The target is a DUF4183 domain-containing protein from Paenibacillus.

Target sequence: MQGAPGPQGPRGEPGEVILPGVVVTPDVMRYFYTTDALVALDPPLIIPANQFTDDNGNAVSEIMEISQSGYANLYINGMMQEGRIFSVTPEALTLYSPGDVLLEGTPVILQVFQFNAQVVV

Starting nanobody (VHH), numbered sequentially along the chain: QVQLVESGGGLVQSGDSLRLSCTASGRISDLFSMGWYRQAPGKRRELVADIYSGDYTRYADSVKGRFTISRDNTKDTVYLQMNSLKPEDTAVYYCNALGPNGGGEYWGKGTQVTVSS

Structure prediction before any mutation:
């Protein structure tokens, strides 16, 4: 597109924009917990990070922190849950869903995503 | 991305009341919870009260029956009505909020409450 020199204002002819190369690398962690009793989700259920194991079966001390470029998926008994019923911090997963209960032996799987962008020269 | 601004702190006498407010701003669709923590000099920060989306509320034992938390969802504002204040309630009061999913944890800068005898 060739903009003519002339009219005043914010318009201009296109210049060439040079975009750097960008690599986006995901960090993904999965955390596994199984309930040990029937539990209601009202009052809120707080599951501390140290109740989870990771993908390798190792104990967890913190859940990976999520920045603005990340998110989490929560699976209860294999079913993905709406984001509005849970909150994640490095210290805990908190569930709040009035009228819902989890039976003993219910698998709870938290998957946390963080995307990192790196400019390559 | 969420800012919390507290107001309503001040100096009062024992037995007085104060109402704290905290307004959340920024890109907020629905917060998972909002609440109040306090920290007195030389002590760790402790929960005072919080409210989850919906109507579940939680209170520290030391404030039950004297403090009431409420939320105005139309203004993204949480209130702490503090009645029958005691010198032991003297602290900086911090607003706290949790975003749903990976939406994060947010803290206000705090508002001073001082209760003199």
């Amino acid at each position: 597109m060739q903009g003519a020199p002339g009219p005043q204002g914010p318009r201009g002819e296109p210049g060439e924009v040079i975009l750097p190369g960008v690599v986006v690398t995901p960090d993904v962690m999965r955390y596994f917990y199984t309930t040990d009793a029937l539990v209601a989700l009202d009052p809120p259920l707080i599951i501390p990070a140290n109740q989870f194991t990771d993908d390798n079966g190792n104990a967890v001390s913190e859940i990976m922190e999520i920045s603005q470029s990340g998110y989490a998926n929560l699976y209860i008994n294999g079913m993905m849950q709406e984001g509005r019923i849970f909150s994640v911090t490095p210290e805990a997963l908190t569930l709040y869903s009035p009228g819902d209960v989890l039976l003993e032996g219910t698998p709870v799987i938290l998957q946390v995503f963080q995307f990192n962008a790196q400019v390559v020269v | 991305q969420v800012q919390l601004v507290e107001s309503g702190g001040g100096l009062v006498q024992s037995g007085d009341s104060l109402r704290l407010s905290c307004t959340a701003s920024g890109r907020i669709s629905d917060l998972f919870s909002m609440g109040w923590y306090r920290q007195a000099p030389g002590k760790r920060r402790e929960l005072v009260a919080d409210i989850y989306s919906g109507d579940y509320t939680r209170y520290a034992d030391s404030v039950k029956g004297r403090f009431t938390i409420s939320r105005d969802n139309t203004k993204d504002t949480v209130y702490l009505q503090m009645n029958s204040l005691k010198p032991e309630d003297t602290a900086v009061y911090y607003c706290n909020a949790l975003g749903p999913n990976g939406g994060g944890e947010y803290w206000g800068k705090g508002t001073q409450v001082t209760v003199s005898s």

All structures and outcomes here are computed predictions, and none has been checked by experiment.

## Mutant 1: N101S

Binding after N101S is predicted to be about the same as in the starting design. Binder N101, in CDR3, forms backbone-to-backbone hydrogen bonds with target G83, F86 and V88, while its side chain hydrogen-bonds to the backbone of target A72. Serine, also small and polar, preserves these bonds and gives up only the packing against A72, which may be why the exchange matters little. The starting sequence remains the working design.

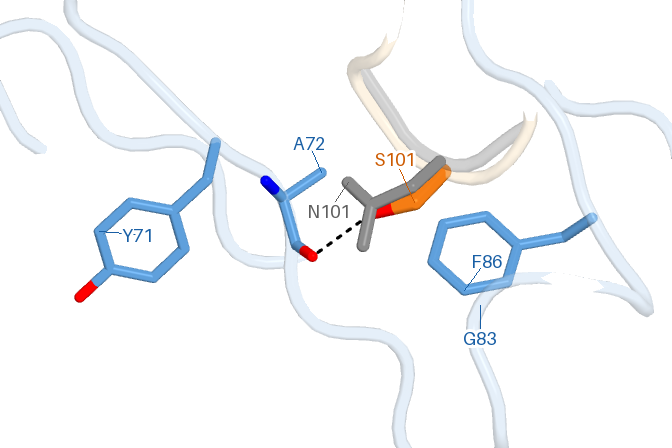
N101S beside target Y71, A72, G83 and F86, with the old side chain in gray, the new one in orange and target residues in blue. Throughout, dashed lines are the polar contacts of just the one model drawn; the text follows the consensus of the predictions, so the two can differ.

## Mutant 2: N101G

Carrying N101G, the binder is predicted to interact with the target more strongly than the working design does. Glycine loses the side-chain contacts, including the hydrogen bond to target A72, but keeps the backbone bonds to G83, F86 and V88. Elsewhere, binder E105 comes to rest against target T89. The main chain appears to do the work at position 101, and may settle more easily without a side chain. N101G joins the working design.

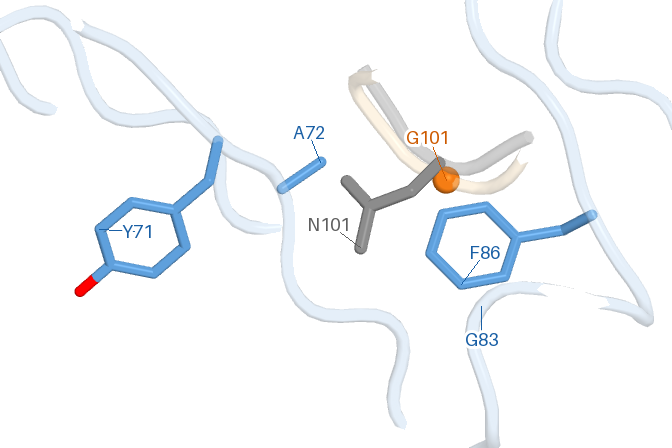
N101G with target Y71, A72, G83 and F86.

## Mutant 3: Y52A

With Y52A in place, the binder is expected to hold the target far more loosely. In the working design, this CDR2 tyrosine lies against target P44 and Y96, ring-shaped side chains that suit an aromatic partner. The mutant cannot be placed reliably on the target, so its contacts are unknown, although loss of the ring is a plausible cause. Y52 is retained.

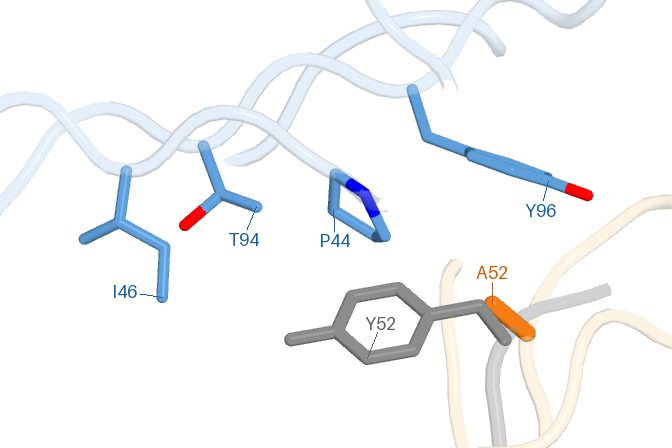
Y52A with target P44, I46, T94 and Y96.

## Mutant 4: G102F

The predicted effect of G102F is to reduce target engagement relative to the working design. Binder G102, in CDR3, only grazes target I66 and A72. Phenylalanine lies against target I66, G70 and Y71, but the hydrogen bond from binder framework residue Q1 to target Q68 disappears. The ring may shift the binder, or the loop may need the flexibility of glycine. The mutation is dropped.

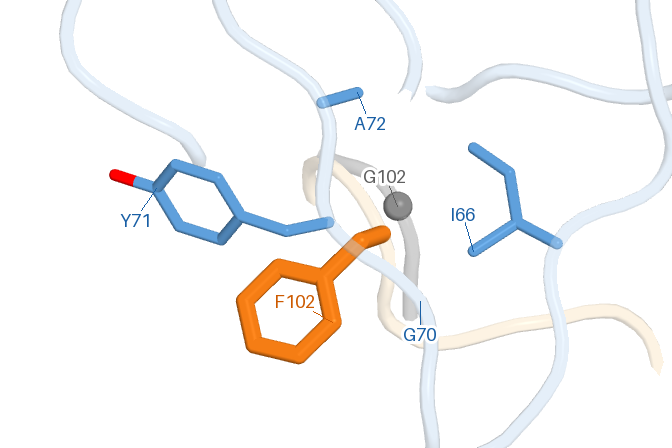
G102F with target I66, G70, Y71 and A72.

## Mutant 5: L98V

Grafting L98V onto the working design loosens its modelled grip on the target. The CDR3 leucine rests on target strand residue S87, whereas the shorter valine scarcely reaches S87 or T89. Hydrogen bonds from the binder G99 backbone to target S87, and from binder Q1 to target Q68, are also lost. The reach of leucine probably helps seat this stretch of loop, and L98 stays.

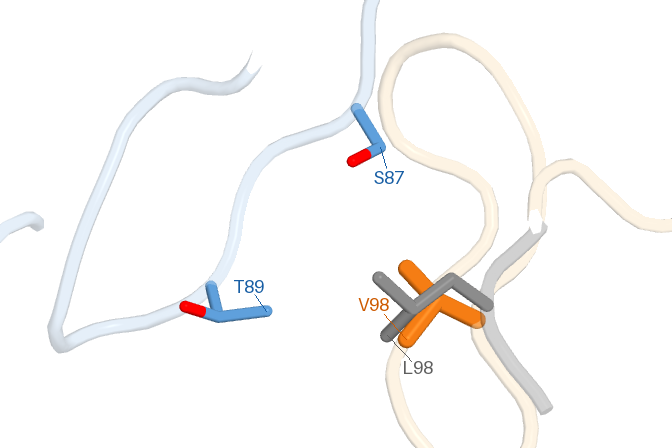
L98V with target S87 and T89.

## Mutant 6: S53N

Computed binding after S53N is essentially unchanged. Serine at this CDR2 position makes only glancing contact with target Y96, as does asparagine. Neighboring binder Y52 gains contact with target T94, without evident benefit. Neither small polar side chain seems to extend far enough to engage the surface, and the working design keeps S53.

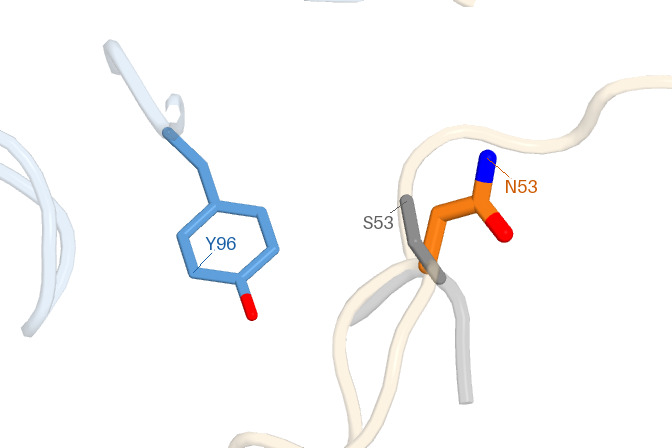
S53N with target Y96.

## Mutant 7: G101D

Carrying G101D, the binder forms a weaker predicted interaction than the working design. Aspartate preserves the backbone bonds to target G83, F86 and V88 and adds packing against G83 and F86, while binder Q1 loses its hydrogen bond to target Q68. A carboxylate is costly to withdraw from water, and this may compound the difficulty of fitting a side chain here. G101 is retained.

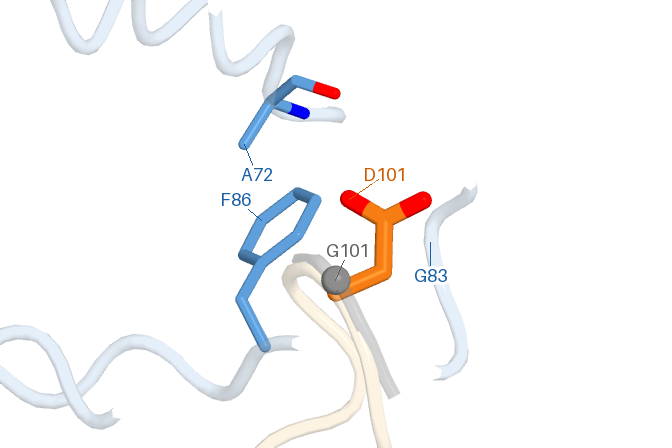
G101D with target A72, G83 and F86.

## Mutant 8: E105Y

Once E105Y is introduced, the binder is predicted to bind more loosely. Binder E105, in CDR3, lies against target T89 and near the like charge of target E91. Tyrosine removes that apparent repulsion, hydrogen-bonds to target E65 and contacts E65, T89 and P90. These changes look favorable, so the contacts do not explain the result. The working design keeps E105.

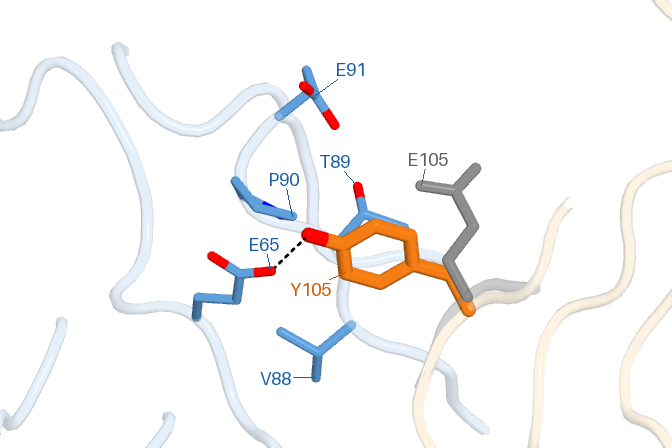
E105Y with target E65, V88, T89, P90 and E91.

## Mutant 9: G101R

With G101R, computed target engagement falls below that of the working design. Arginine presses against target G83 and F86, and the backbone bonds to F86 and V88 persist, but the one to G83 is lost. Binder E105 also ceases to pack against target T89. Since both charges fare worse than glycine, crowding of the backbone is a likelier explanation than the sign of the charge. The mutation is not kept.

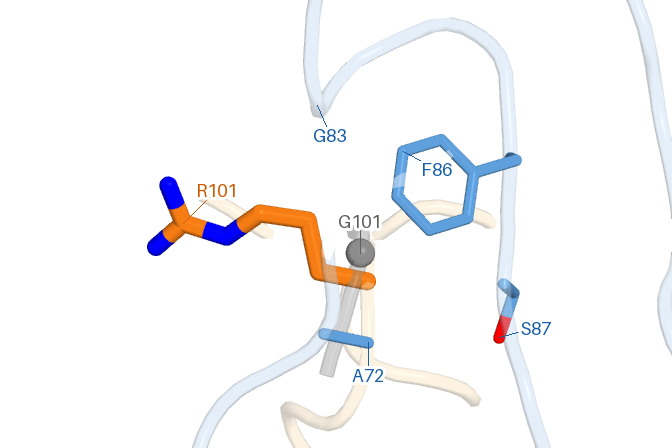
G101R with target A72, G83, F86 and S87.

## Mutant 10: S53W

Adding S53W to the working design improves its predicted grip on the target. Where serine only brushes target Y96, tryptophan spreads across R84, Y96 and P98 and hydrogen-bonds to the R84 backbone. Binder F32, in CDR1, also gains contact with target R84. The indole plausibly suits this patch because it combines a broad face for tyrosine, proline and arginine side chains with an NH that can donate to a backbone carbonyl. S53W is carried forward with N101G.

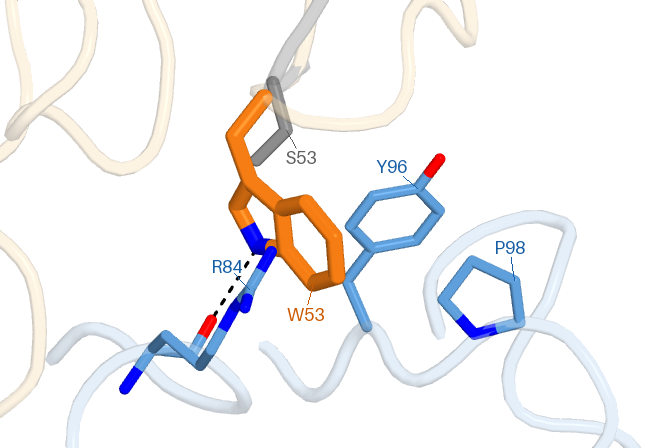
S53W with target R84, Y96 and P98.

## Mutant 11: E105S

Binding after E105S is predicted to be weaker. Serine removes the negative charge near target E91, but makes only marginal contact with target T89, against which glutamate rests. That loss could contribute, yet tyrosine keeps the T89 contact and also fares worse, so the preference for glutamate remains unexplained. Removing the like charge is not enough in either mutant, and E105 stays.

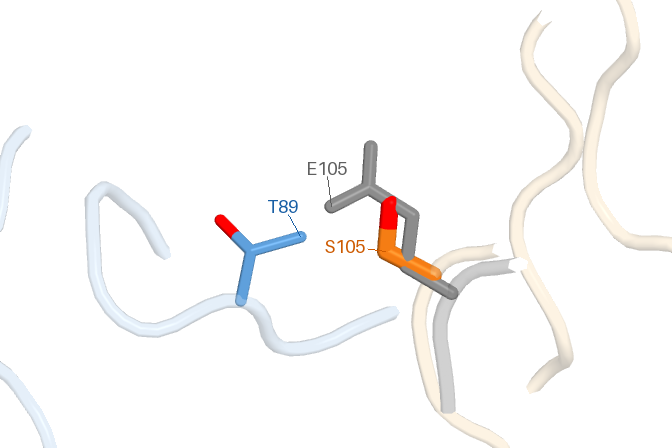
E105S with target T89.

## Mutant 12: G101Q

Carrying G101Q, the binder has a far weaker modelled interaction than the working design. Glutamine makes the same contacts as the original asparagine, hydrogen-bonding to the backbone of target A72 and lying against A72, G83 and F86, with the main-chain bonds intact. However, binder L98 loses its packing against target S87, as does binder E105 against target T89. Accommodating the side chain appears to unsettle other parts of CDR3. G101 is retained.

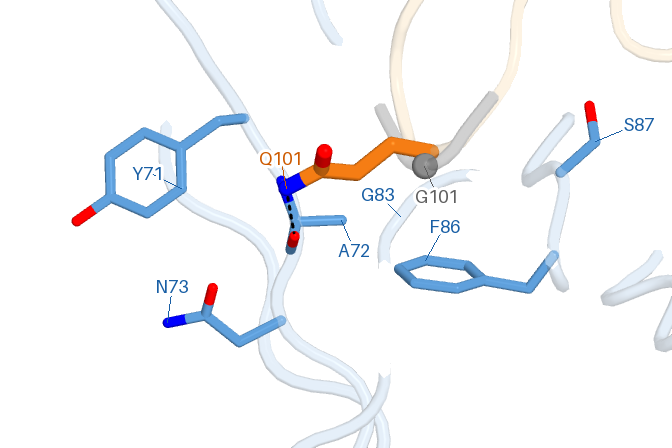
G101Q with target Y71, A72, N73, G83, F86 and S87.

## Mutant 13: Y56T

With Y56T in place, the binder is expected to hold the target more tightly. The CDR2 tyrosine lies over target loop residues P43, P44 and Y96. Threonine gives up the prolines, but sits against target D42 and Y96 and hydrogen-bonds to both. A hydroxyl held close to the backbone seems better placed for these polar partners than one at the tip of a ring. Y56T joins S53W and N101G in the working design.

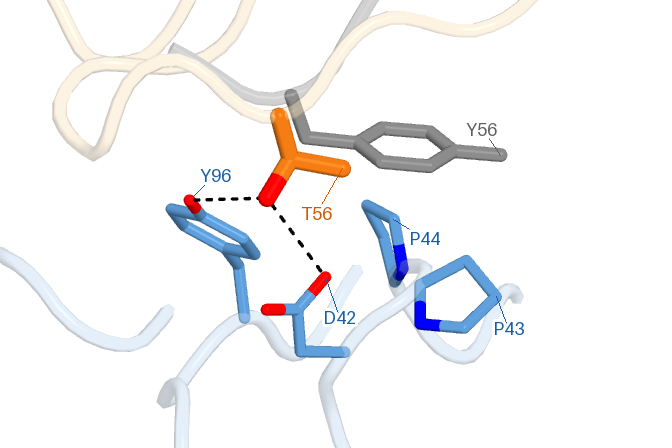
Y56T with target D42, P43, P44 and Y96.

## Mutant 14: W53I

The computed effect of W53I is reduced target engagement. Isoleucine maintains contact with target Y96 but loses R84 and P98, along with the hydrogen bond to the R84 backbone. Binder T56 also stops packing against target D42. Together with the serine and asparagine results, this suggests that neither polarity nor hydrophobicity alone replaces the breadth and hydrogen-bond donor of tryptophan. W53 stays.

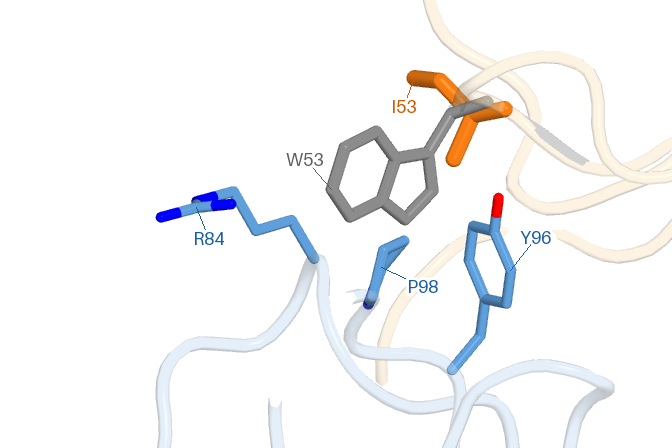
W53I with target R84, Y96 and P98.

## Mutant 15: G54A

Grafting G54A onto the working design leaves its predicted grip about the same. The backbone of this CDR2 glycine hydrogen-bonds to target Y96, whereas alanine makes a packing contact with that residue. One modest interaction apparently compensates for the other. The working design keeps G54.

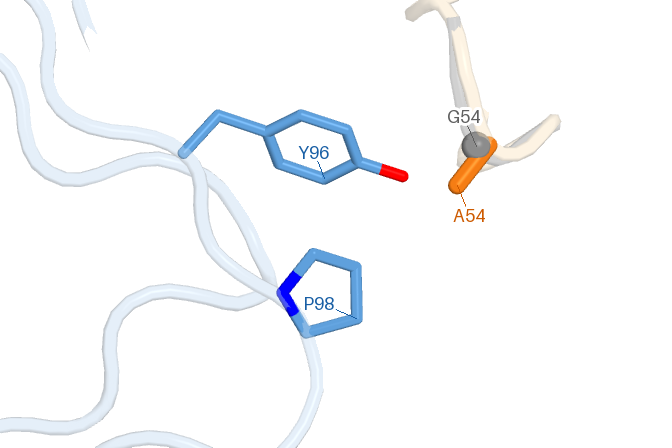
G54A with target Y96 and P98.

## Mutant 16: Y52V

Binding after Y52V is predicted to be far weaker. Valine still contacts target Y96 but no longer lies against P44. Binder T56 exchanges its packing against target D42 for P43, and binder F32 loses target I85. With alanine also faring very poorly, the likely requirement is a side chain large enough to span P44 and Y96, which may in turn position nearby binder residues. Y52 is retained.

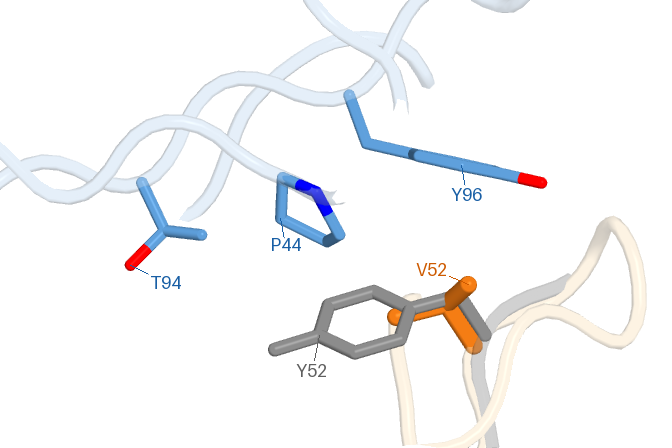
Y52V with target P44, T94 and Y96.

## Final design

The best design combines S53W, Y56T and N101G. It is predicted to bind far better than the starting nanobody, and its interface is modelled with confidence.

Final sequence: QVQLVESGGGLVQSGDSLRLSCTASGRISDLFSMGWYRQAPGKRRELVADIYWGDTTRYADSVKGRFTISRDNTKDTVYLQMNSLKPEDTAVYYCNALGPGGGGEYWGKGTQVTVSS

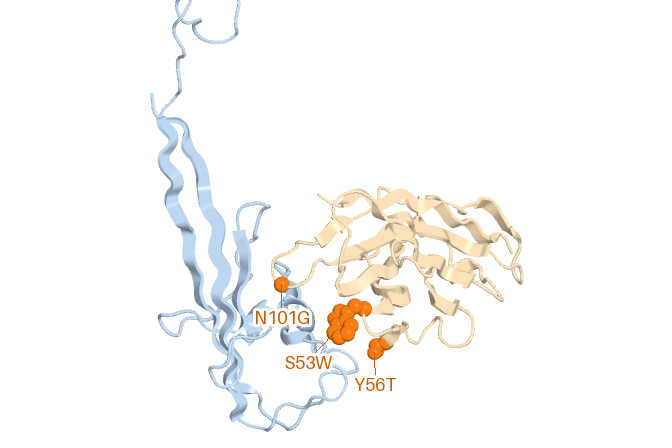
The final complex, with the target in pale blue, the binder in pale orange and the side chains that differ from the start as orange spheres.

## What the predictions favor

The predictions favor a CDR2 gathered around target Y96. Binder Y52 spans target P44 and Y96, and shrinking it to alanine or valine carries a large penalty. Position 53 does best with tryptophan, which covers target R84, Y96 and P98 and bonds to the R84 backbone. Position 56 prefers threonine, a short hydrogen-bonding partner for target D42 and Y96, to tyrosine, while position 54 accepts glycine or alanine. In CDR1, binder F32 lies across target R84 to S87, T94 and Y96. It appears central, although no mutant tests it.

In CDR3, the predictions favor close backbone contact. Binder G101 pairs with the main chain of target G83, F86 and V88, and outperforms every side chain tried there. Leucine is preferred to valine at binder position 98, where it rests on target S87 beside the backbone hydrogen bond from binder G99. Glutamate is preferred to tyrosine or serine at position 105, despite the nearby target E91.

The changes to avoid are therefore loss of the rings at binder positions 52 and 53, a side chain at 101, a bulky ring at 102, shortening at 98 and replacing E105 on charge grounds alone. Extra contacts at a mutated residue do not by themselves improve predicted binding, and they need to be weighed against what is lost across the rest of the interface.